The target is a peptidase inhibitor family I36 protein from Streptomyces, and the sequence used here may be only one domain of it. The binder is a minibinder of 72 residues, altered a few positions at a time. Structures and binding outcomes alike are computed by a prediction model; nothing here is measured in the laboratory.

Target sequence: MYRKAALRLALAFGLALTVSGVAQADAAAPTCRPGTACYFQWTERSGVTRTESNPDTYYCYQLYYDGAIAGFNGTDKRVYLYKDRDCQGGARAYVDPRVGWQDSNNVYYSFDFVP

Starting binder sequence: GVRARARLDEDEGVVVVMAQYEFGGETPLDIVDVPVSDLEELVGRRLSRDELEEVAREVVIEAIEEALAASQ

Predicted starting complex, target first:
Amino acid sequence: MYRKAALRLALAFGLALTVSGVAQADAAAPTCRPGTACYFQWTERSGVTRTESNPDTYYCYQLYYDGAIAGFNGTDKRVYLYKDRDCQGGARAYVDPRVGWQDSNNVYYSFDFVP
Amino acid sequence: GVRARARLDEDEGVVVVMAQYEFGGETPLDIVDVPVSDLEELVGRRLSRDELEEVAREVVIEAIEEALAASQ
């Protein structure tokens, strides 16, 4: 019986974000099929939502302002989330394509789409 | 349903649980840290890596299922 332990574990009910828009990325390192919506969206601790349009693989993106506590992977590639800037320290978590995510325990400061 | 994966982070002393569930026609992902000390207190003994990951996964799944049932 885990009910009491679950209450101590700071459980959070997820929020889902919606997606729109399409773009065709450079063929060298695309994260999306041509003709599909392609973006990574995140929510800062302040509640502000920000977006990186048409992200590429093998590139480290900074979550510049207040980092991210939730988001939406609007791409066709798995995204890796890092608690350190510059994609250092190893990925803490990953999010599959077209999935919204949240983390009530940690703030993320960079992300990438690596093989 | 709720599906989850768990990974022990020895340096931080937590099990990271990535739990995906169905809600409102979407499949959101919750990323949750579960302290090792809470899991061992719950079970009443020291736990191996595999035990920690399995118990943490079960606890988070059960908690999400309970929250979903209560949110009707």
């Amino acid at each position: 019986m885990y009910r009491k332990a679950a209450l101590r574990l700071a459980l959070a009910f997820g929020l889902a974000l919606t997606v729109s828009g399409v773009a065709q990325a450079d063929a060298a390192a695309p994260t999306c099929r041509p003709g599909t919506a392609c973006y990574f969206q995140w929510t800062e601790r302040s509640g502000v939502t920000r977006t990186e349009s048409n992200p590429d693989t093998y590139y480290c993106y900074q979550l510049y302002y207040d980092g991210a506590i939730a988001g939406f992977n609007g791409t066709d590639k798995r995204v890796y989330l890092y608690k350190d800037r510059d994609c250092q320290g190893g990925a803490r978590a990953y999010v599959d394509p077209r999935v919204g995510w949240q983390d009530s325990n940690n703030v993320y400061y960079s992300f990438d789409f690596v093989p | 349903g709720v599906r989850a994966r768990a990974r022990l982070d020895e340096d931080e002393g937590v099990v990271v649980v990535m739990a995906q569930y169905e809600f409102g026609g979407e499949t959101p992902l919750d990323i949750v840290d579960v302290p090792v000390s809470d899991l061992e207190e719950l079970v009443g003994r020291r736990l191996s890596r595999d035990e920690l990951e399995e118990v943490a996964r079960e606890v988070v799944i059960e908690a999400i299922e309970e929250a979903l049932a209560a949110s009707q």

The site on the target has two characters. One part is a strand region, centred on R92 to V95 and R98 to D103, with K83, N105 and N106 nearby; it offers positive charge at K83 and R92, negative charge at D103, and exposed backbone. The other is a greasy helical stretch including Y2, A5, A6, L7 and L9. The starting binder sets its strands against the first part: its R5 hydrogen-bonds to Y94, its D9, E12 and D33 form salt bridges with R92, and its L29 and I31 pair backbone to backbone with G100 and Q102. Its helices lay L42, V59 and A63 on the second. Each round changes several binder residues at once and is compared with the parent, the best design so far.

The first round makes E12W, V32W and D38I. In the parent, loop residue E12 holds salt bridges with the target's K83 and R92, while V32 on strand 3 and D38 on helix 1 only graze N105 and L9. If E12W/V32W/D38I goes ahead, the parent is predicted to remain much the better binder, so it stands. The model finds no trustworthy placement for the variant, so new contacts cannot be read. A likely factor is that tryptophan cannot supply the negative charge that E12 offers two basic residues.

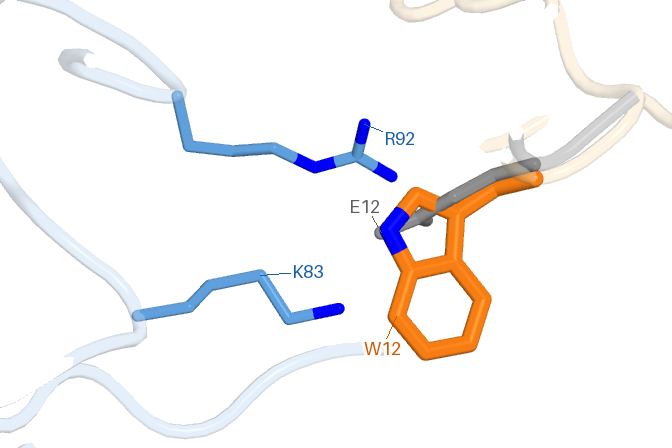
Close-up of E12W laid onto the earlier design's pose, near the target's K83 and R92, with the old side chain gray, the new one orange and the target's residues blue. Throughout, dashed lines are the polar contacts of just the one model drawn; the description keeps to bonds found in a majority of the models.

The next round combines I31M, V34F and E41Y. I31, on strand 3, sits against the target's A93 and D103 and pairs through its backbone with Q102; V34 and E41 have no lasting contact. The I31M/V34F/E41Y variant, modelled with the target, is seemingly a far weaker binder, and the parent is kept. Its placement is again too uncertain to show contacts. Methionine is longer and more flexible than isoleucine, which may suit this spot less well, but the two larger aromatics could equally be responsible.

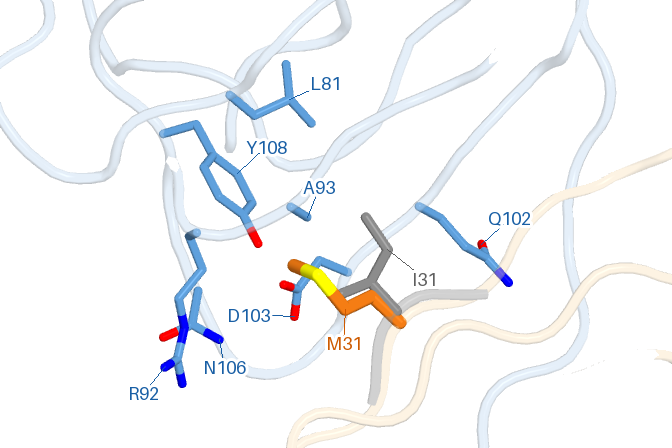
Close-up of I31M laid onto the earlier design's pose, with the target's A93, Q102 and D103 among the residues drawn.

R5L, E12R and F23Y come next. R5, on strand 1, hydrogen-bonds to the target's Y94 and lies against it; E12 bridges K83 and R92; F23 has no lasting contact. Binding is what is examined for the R5L/E12R/F23Y variant, and the predicted result is a large loss relative to the parent, which is retained. No dependable pose emerges. The likeliest contributor is E12R, which sets a positive charge before two others.

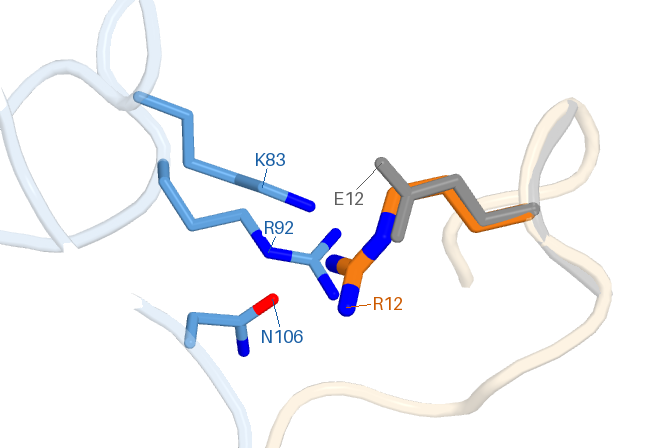
Close-up of E12R laid onto the earlier design's pose, with the target's K83, R92 and N106.

The following round tries R5Y, V14D and L68M. R5 has its Y94 contacts, V14 on strand 2 just reaches R92, and L68 on helix 2 does not touch the target. Owing to R5Y/V14D/L68M, the complex is predicted to weaken, plainly rather than drastically, and the parent stays. Y5 loses contact with Y94. D14 gains a salt bridge with R92, but E12 gives up its own, so the new acid seems to replace an existing interaction rather than add one.

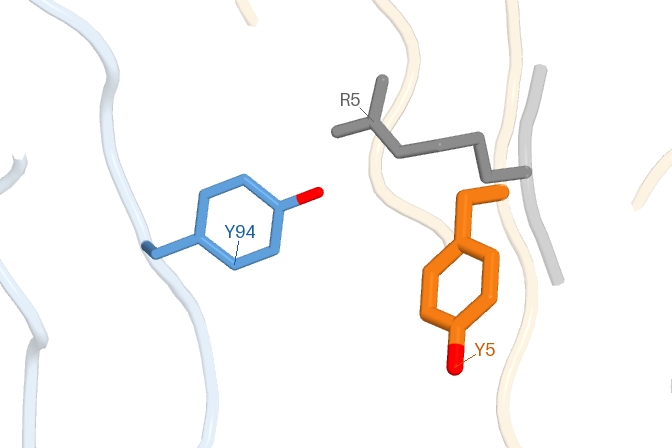
Close-up of R5Y beside the target's Y94.

R5W, D9T and D30N follow. R5 contacts Y94, D9 on strand 1 forms a salt bridge with R92, and D30 on strand 3 hydrogen-bonds to Q102 and rests on it. If R5W/D9T/D30N goes ahead, the parent is predicted to be about matched, and it is not replaced. W5 makes no lasting contact and T9 only brushes R92, yet N30 keeps the hydrogen bond to Q102, as a polar side chain of similar size plausibly can. Elsewhere Y21, F23 and P35 gain contacts with T18, V19 and F13, which may offset the losses.

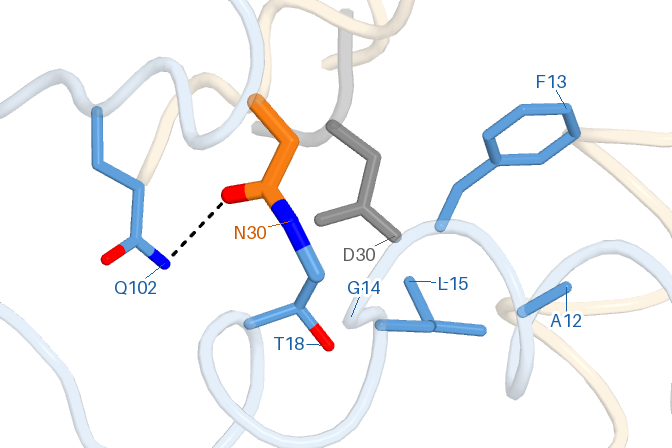
Close-up of D30N, with the target's Q102 among the residues drawn.

The round after that makes D9E, P28M and D38E. D9 bridges R92, while P28 on strand 3 and D38 on helix 1 have only slight contact with G100 and L9. The D9E/P28M/D38E variant, modelled with the target, is seemingly the stronger binder, and all three changes are carried forward. E9 now merely skims R92, but M28 lies on G100, E38 reaches L9, and neighbouring T27 pairs its backbone with G100 and touches V99. The larger, flexible methionine probably covers more of the surface than proline, though its share of the gain is not isolated.

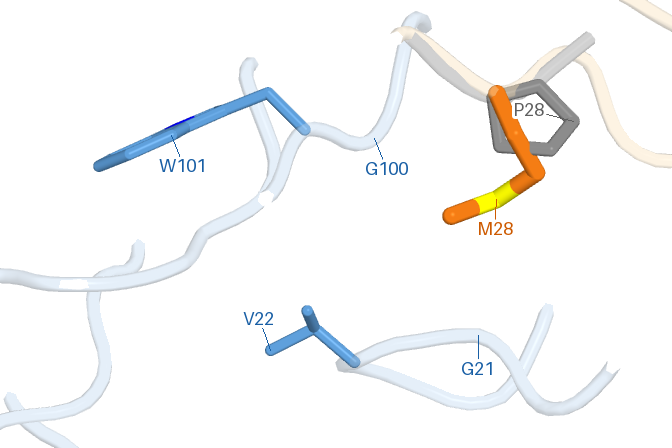
Close-up of P28M, with the old binder laid onto the new pose, near the target's G100 and W101.

On this new parent, E26Y, D33E and R46E are tried. E26 on strand 3 lightly meets Q24 and R46 meets nothing. D33, also on strand 3, forms a salt bridge with R92 and hydrogen bonds with N105 and N106, with its charge close to that of D103. Binding is examined for the E26Y/D33E/R46E variant, and the predicted result is a loss relative to the parent, which remains. E33 retains the salt bridge and both hydrogen bonds, Y26 settles on A27, and E66 even gains a salt bridge with the target's R3. The contacts do not explain the loss.

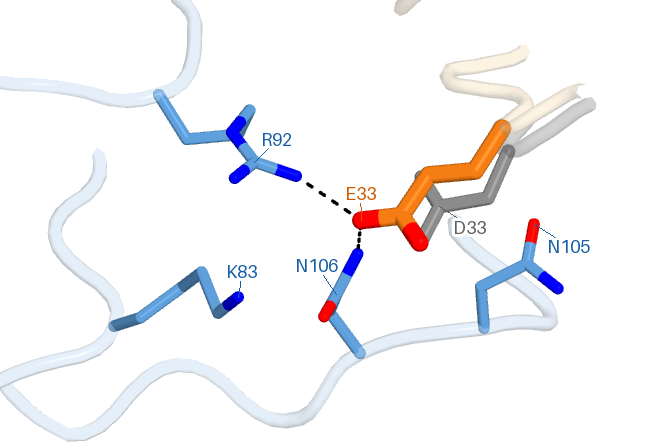
Close-up of D33E, with the target's K83, R92, N105 and N106.

M18Q, V43A and I64L are next. M18 on strand 2 rests on the target's A93 and Y94, V43 on helix 1 lightly touches Y2, and I64 on helix 2 lies against L17. Owing to M18Q/V43A/I64L, the complex is predicted to strengthen, and the three changes become part of the parent. Q18 stays on A93 and its side chain now hydrogen-bonds to the backbone of Y94, as does that of R5. A polar side chain plausibly suits exposed backbone better than methionine does. A43 and L64 lose contact, so nothing marks them as sources of the gain.

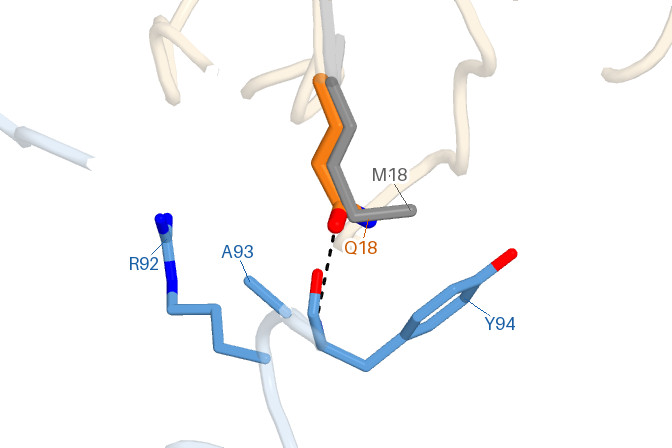
Close-up of M18Q, with the target's R92, A93 and Y94.

The next round joins R5Y, F23E, D33E and E66L. R5 bonds to both the side chain and backbone of Y94, F23 on strand 2 sits on V19, D33 has its links to R92, N105 and N106, and E66 on helix 2 touches nothing lastingly. If R5Y/F23E/D33E/E66L goes ahead, the parent is predicted to remain the better binder by a wide margin, and it stands. Y5 and E23 both lose their contacts, while E33 keeps its main ones and L66 only nears L7. A charged glutamate is probably a poor substitute for phenylalanine beside greasy V19.

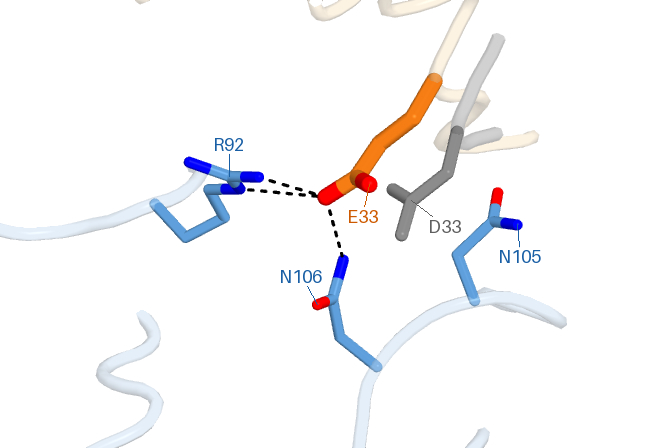
Close-up of D33E, with the target's R92, N105 and N106.

Now come R5Q, V16Q, Q18Y and I31Y. R5 and Q18 both bond to Y94, V16 on strand 2 lies on R92, and I31 has its place by A93, Q102 and D103. The R5Q/V16Q/Q18Y/I31Y variant, modelled with the target, is seemingly a much weaker binder, so the parent is kept. With no reliable pose, the contacts cannot say why; four contacting positions change together, and the much bulkier tyrosine at 31 is one plausible cause.

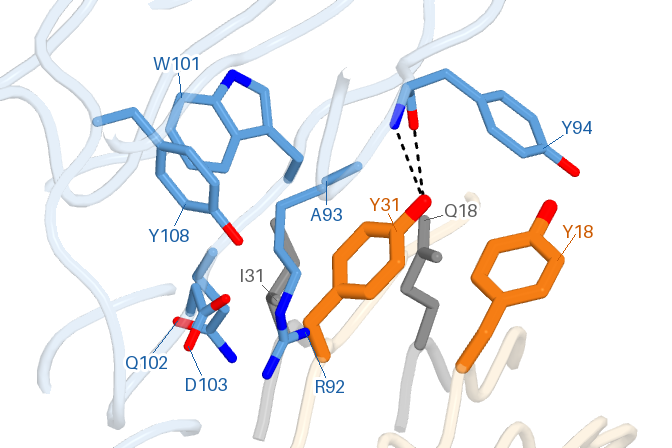
Close-up of I31Y and Q18Y, with the target's A93, Y94, Q102 and D103 among the residues drawn.

R5F, Q18Y, V32H and A63N follow. R5 and Q18 hold Y94, while V32 and A63 have only faint contact with N105 and L17. Binding is examined for the R5F/Q18Y/V32H/A63N variant, and the predicted result is a large loss relative to the parent, which stays. The binder shifts on the surface. F5 loses Y94, Y18 bonds to the backbone of R92 instead, and V16 and I31 lose their contacts with R92 and A93. Phenylalanine cannot replace arginine's polar contacts, but the shift has no single assignable cause.

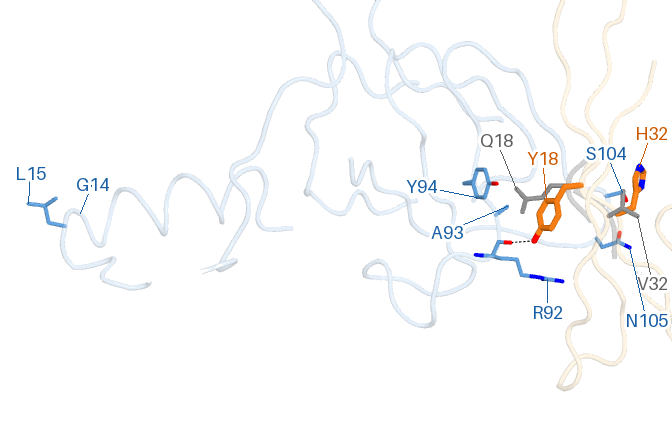
Close-up of Q18Y and V32H, with the target's R92, A93, Y94, S104 and N105 among the residues drawn.

Another round makes L29P, V32N and E66Q. L29 on strand 3 pairs its backbone with G100 and Q102 and lies on W101; V32 grazes N105, and E66 is free of the target. Owing to L29P/V32N/E66Q, the complex is predicted to weaken greatly, and the parent is unchanged. No pose is dependable. Proline is a poor fit for a strand that pairs through its backbone, which makes L29P the likeliest culprit.

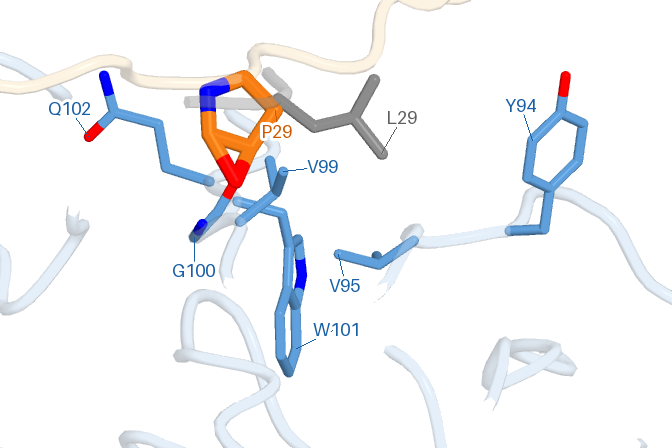
Close-up of L29P, with the target's V99, G100, W101 and Q102 among the residues drawn.

R5L, R7Q and E12R are then combined. R5 holds Y94, the side chain of R7 on strand 1 bonds to the backbone of A91 and R92, and E12 bridges K83 and R92. If R5L/R7Q/E12R goes ahead, the parent is predicted to be far the better binder, and it remains. The placement is again unreliable. As before, arginine at 12 probably repels K83 and R92.

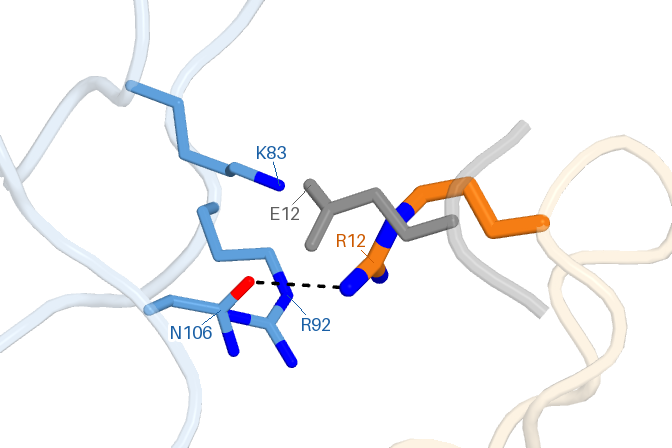
Close-up of E12R, with the target's K83, R92 and N106.

V14M, L29F and D33N come next. V14 brushes R92, L29 pairs with G100 and Q102 and covers W101, and D33 bridges R92 and bonds to N105 and N106. The V14M/L29F/D33N variant, modelled with the target, is seemingly a far weaker binder, leaving the parent in place. No contacts can be read with confidence. Asparagine lacks the charge to pair with R92, a probable part of the loss.

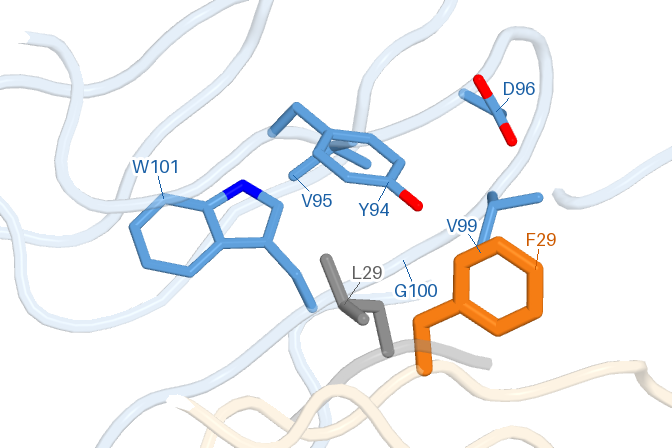
Close-up of L29F, with the target's V99, G100 and W101 among the residues drawn.

The next set is R7K, E12D, G24N and E66Q. R7 bonds to the backbone of A91 and R92, E12 bridges K83 and R92, and G24, in a loop, and E66 make no lasting contact. Binding is examined for the R7K/E12D/G24N/E66Q variant, and the predicted result is a gain over the parent; all four changes are carried forward. K7 loses its hydrogen bonds, N24 touches nothing, and Q66 just reaches R3 and L7. D12 keeps both salt bridges, as its like charge would allow, but the contacts do not show where the gain arises.

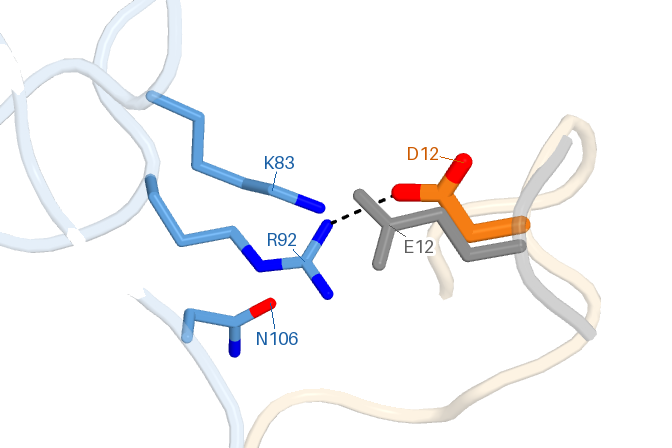
Close-up of E12D, with the target's K83, R92 and N106.

V16R, D30E and I31V are tried on this parent. V16 lies on R92, D30 bonds to Q102, and I31 sits by A93 and D103 while pairing with Q102. Owing to V16R/D30E/I31V, the complex is predicted to weaken greatly, and the parent stands. The pose is not trustworthy. Arginine at 16 probably meets repulsion from R92.

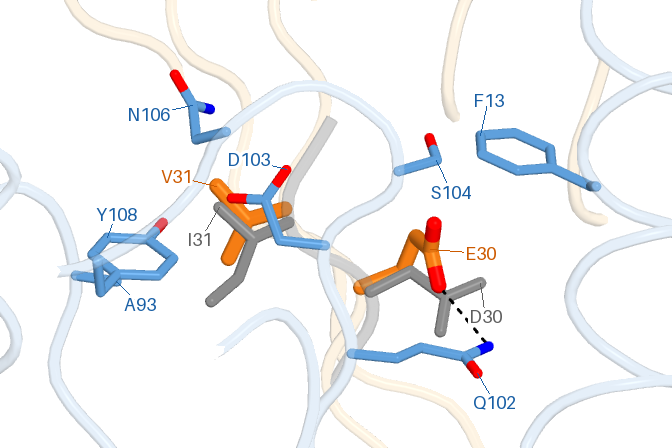
Close-up of I31V and D30E, with the target's A93, Q102 and D103 among the residues drawn.

R5P, D12E, E26M and D33S follow. R5 holds Y94, D12 bridges K83 and R92, E26 skims Q24 and A25, and D33 bridges R92 and bonds to N105 and N106. If R5P/D12E/E26M/D33S goes ahead, the parent is predicted to stay much the better binder, and it is kept. E12 preserves both salt bridges and M26 moves onto F72, but P5 loses Y94, and so does the side chain of Q18. S33 keeps its hydrogen bonds yet, being uncharged, loses the salt bridge, a likely part of the cost.

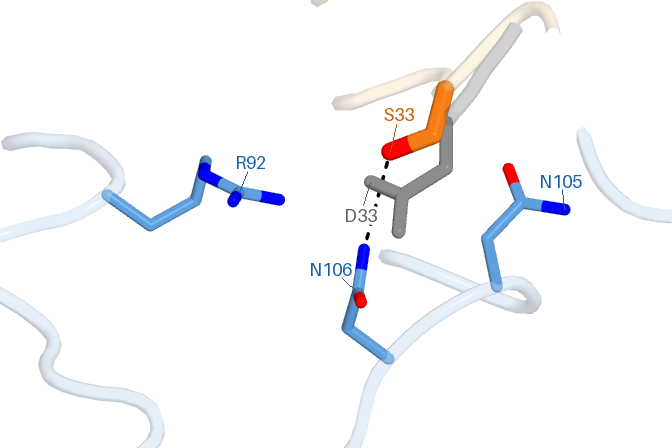
Close-up of D33S, with the target's R92, N105 and N106.

Then R5E, D30E and I31P are made together. R5 contacts Y94, D30 contacts Q102, and I31 sits by A93 and D103 with its backbone paired to Q102. The R5E/D30E/I31P variant, modelled with the target, is seemingly a far weaker binder, and the parent is retained. No pose can be relied on. Proline probably disturbs the backbone pairing at 31, as it may at 29.

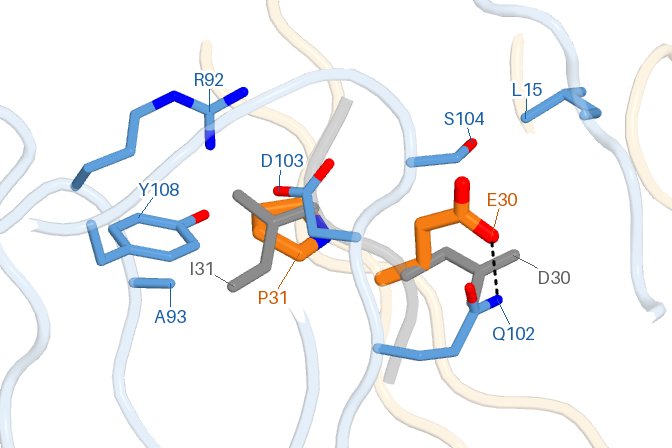
Close-up of I31P and D30E, with the target's A93, Q102 and D103 among the residues drawn.

The last round brings I31K, D33R, E38R and E58K. I31 and D33 have the contacts already described, E38 on helix 1 grazes the target's R8, and E58 on helix 2 grazes Y2. Binding is examined for the I31K/D33R/E38R/E58K variant, and the predicted result is a large loss relative to the parent. The pose is uncertain, but reversing the charge at 33 probably turns attraction to R92 into repulsion.

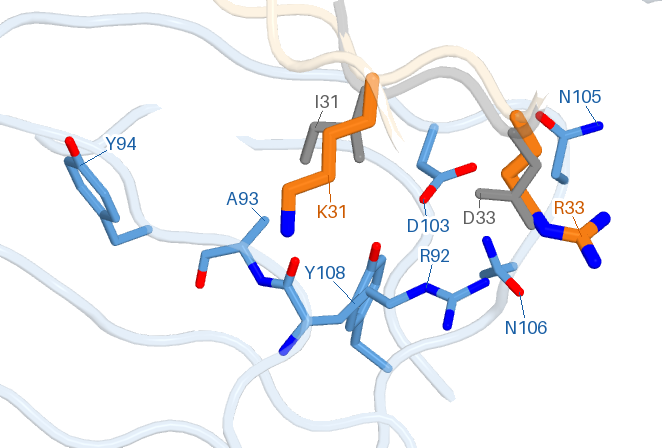
Close-up of I31K and D33R laid onto the earlier design's pose, with the target's R92, A93, D103, N105 and N106 among the residues drawn.

The best design is therefore the parent formed by R7K/E12D/G24N/E66Q, which also carries D9E, P28M, D38E, M18Q, V43A and I64L. It is predicted to bind far better than the starting design, and its modelled interface is confident.

Final binder sequence: GVRARAKLEEDDGVVVVQAQYEFNGETMLDIVDVPVSELEELAGRRLSRDELEEVAREVVIEALEQALAASQ

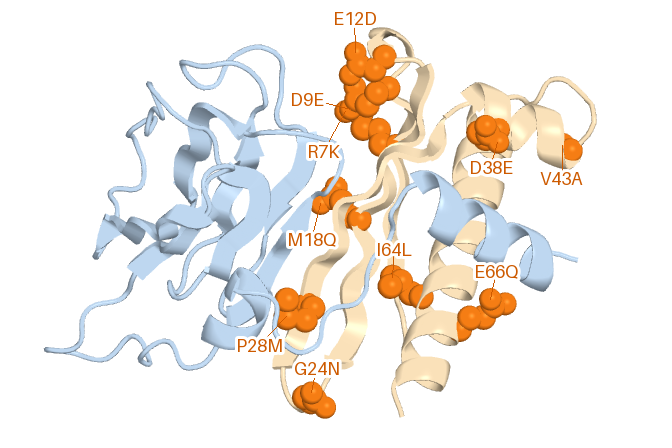
The whole final complex, with the target pale blue, the binder pale orange and the side chains that differ from the start shown as orange spheres.

What this target wants, as far as the predictions go, is a binder strand with its backbone free to pair and acids facing the basic residues. Position 12 favors a short acid: aspartate and glutamate both bridge K83 and R92, while every variant with tryptophan or arginine there fares far worse. Position 33 favors aspartate; glutamate keeps the main contacts but appears only in losing sets, as do asparagine, serine and arginine. At 31, isoleucine is favored over methionine, tyrosine, valine, proline and lysine, and at 29 leucine over proline and phenylalanine. Position 30 seems to tolerate asparagine, whereas glutamate appears only in sets that lose heavily.

Along the Y94 edge, glutamine at 18 and arginine at 5 supply polar contacts. Arginine at 5 is not strictly required, since one set with tryptophan there holds level, but no replacement comes with a gain. Valine at 16 is favored over glutamine and arginine, and methionine at 28 gives useful cover over G100. On the helices, L42, V59 and A63 suit the greasy surface around Y2, A6 and L9. The things to avoid are added positive charge near K83 and R92, proline in the pairing strand, and loss of the acids at 12 and 33. Because these changes were always tested in company, each preference is a lead for single-change tests rather than a settled rule.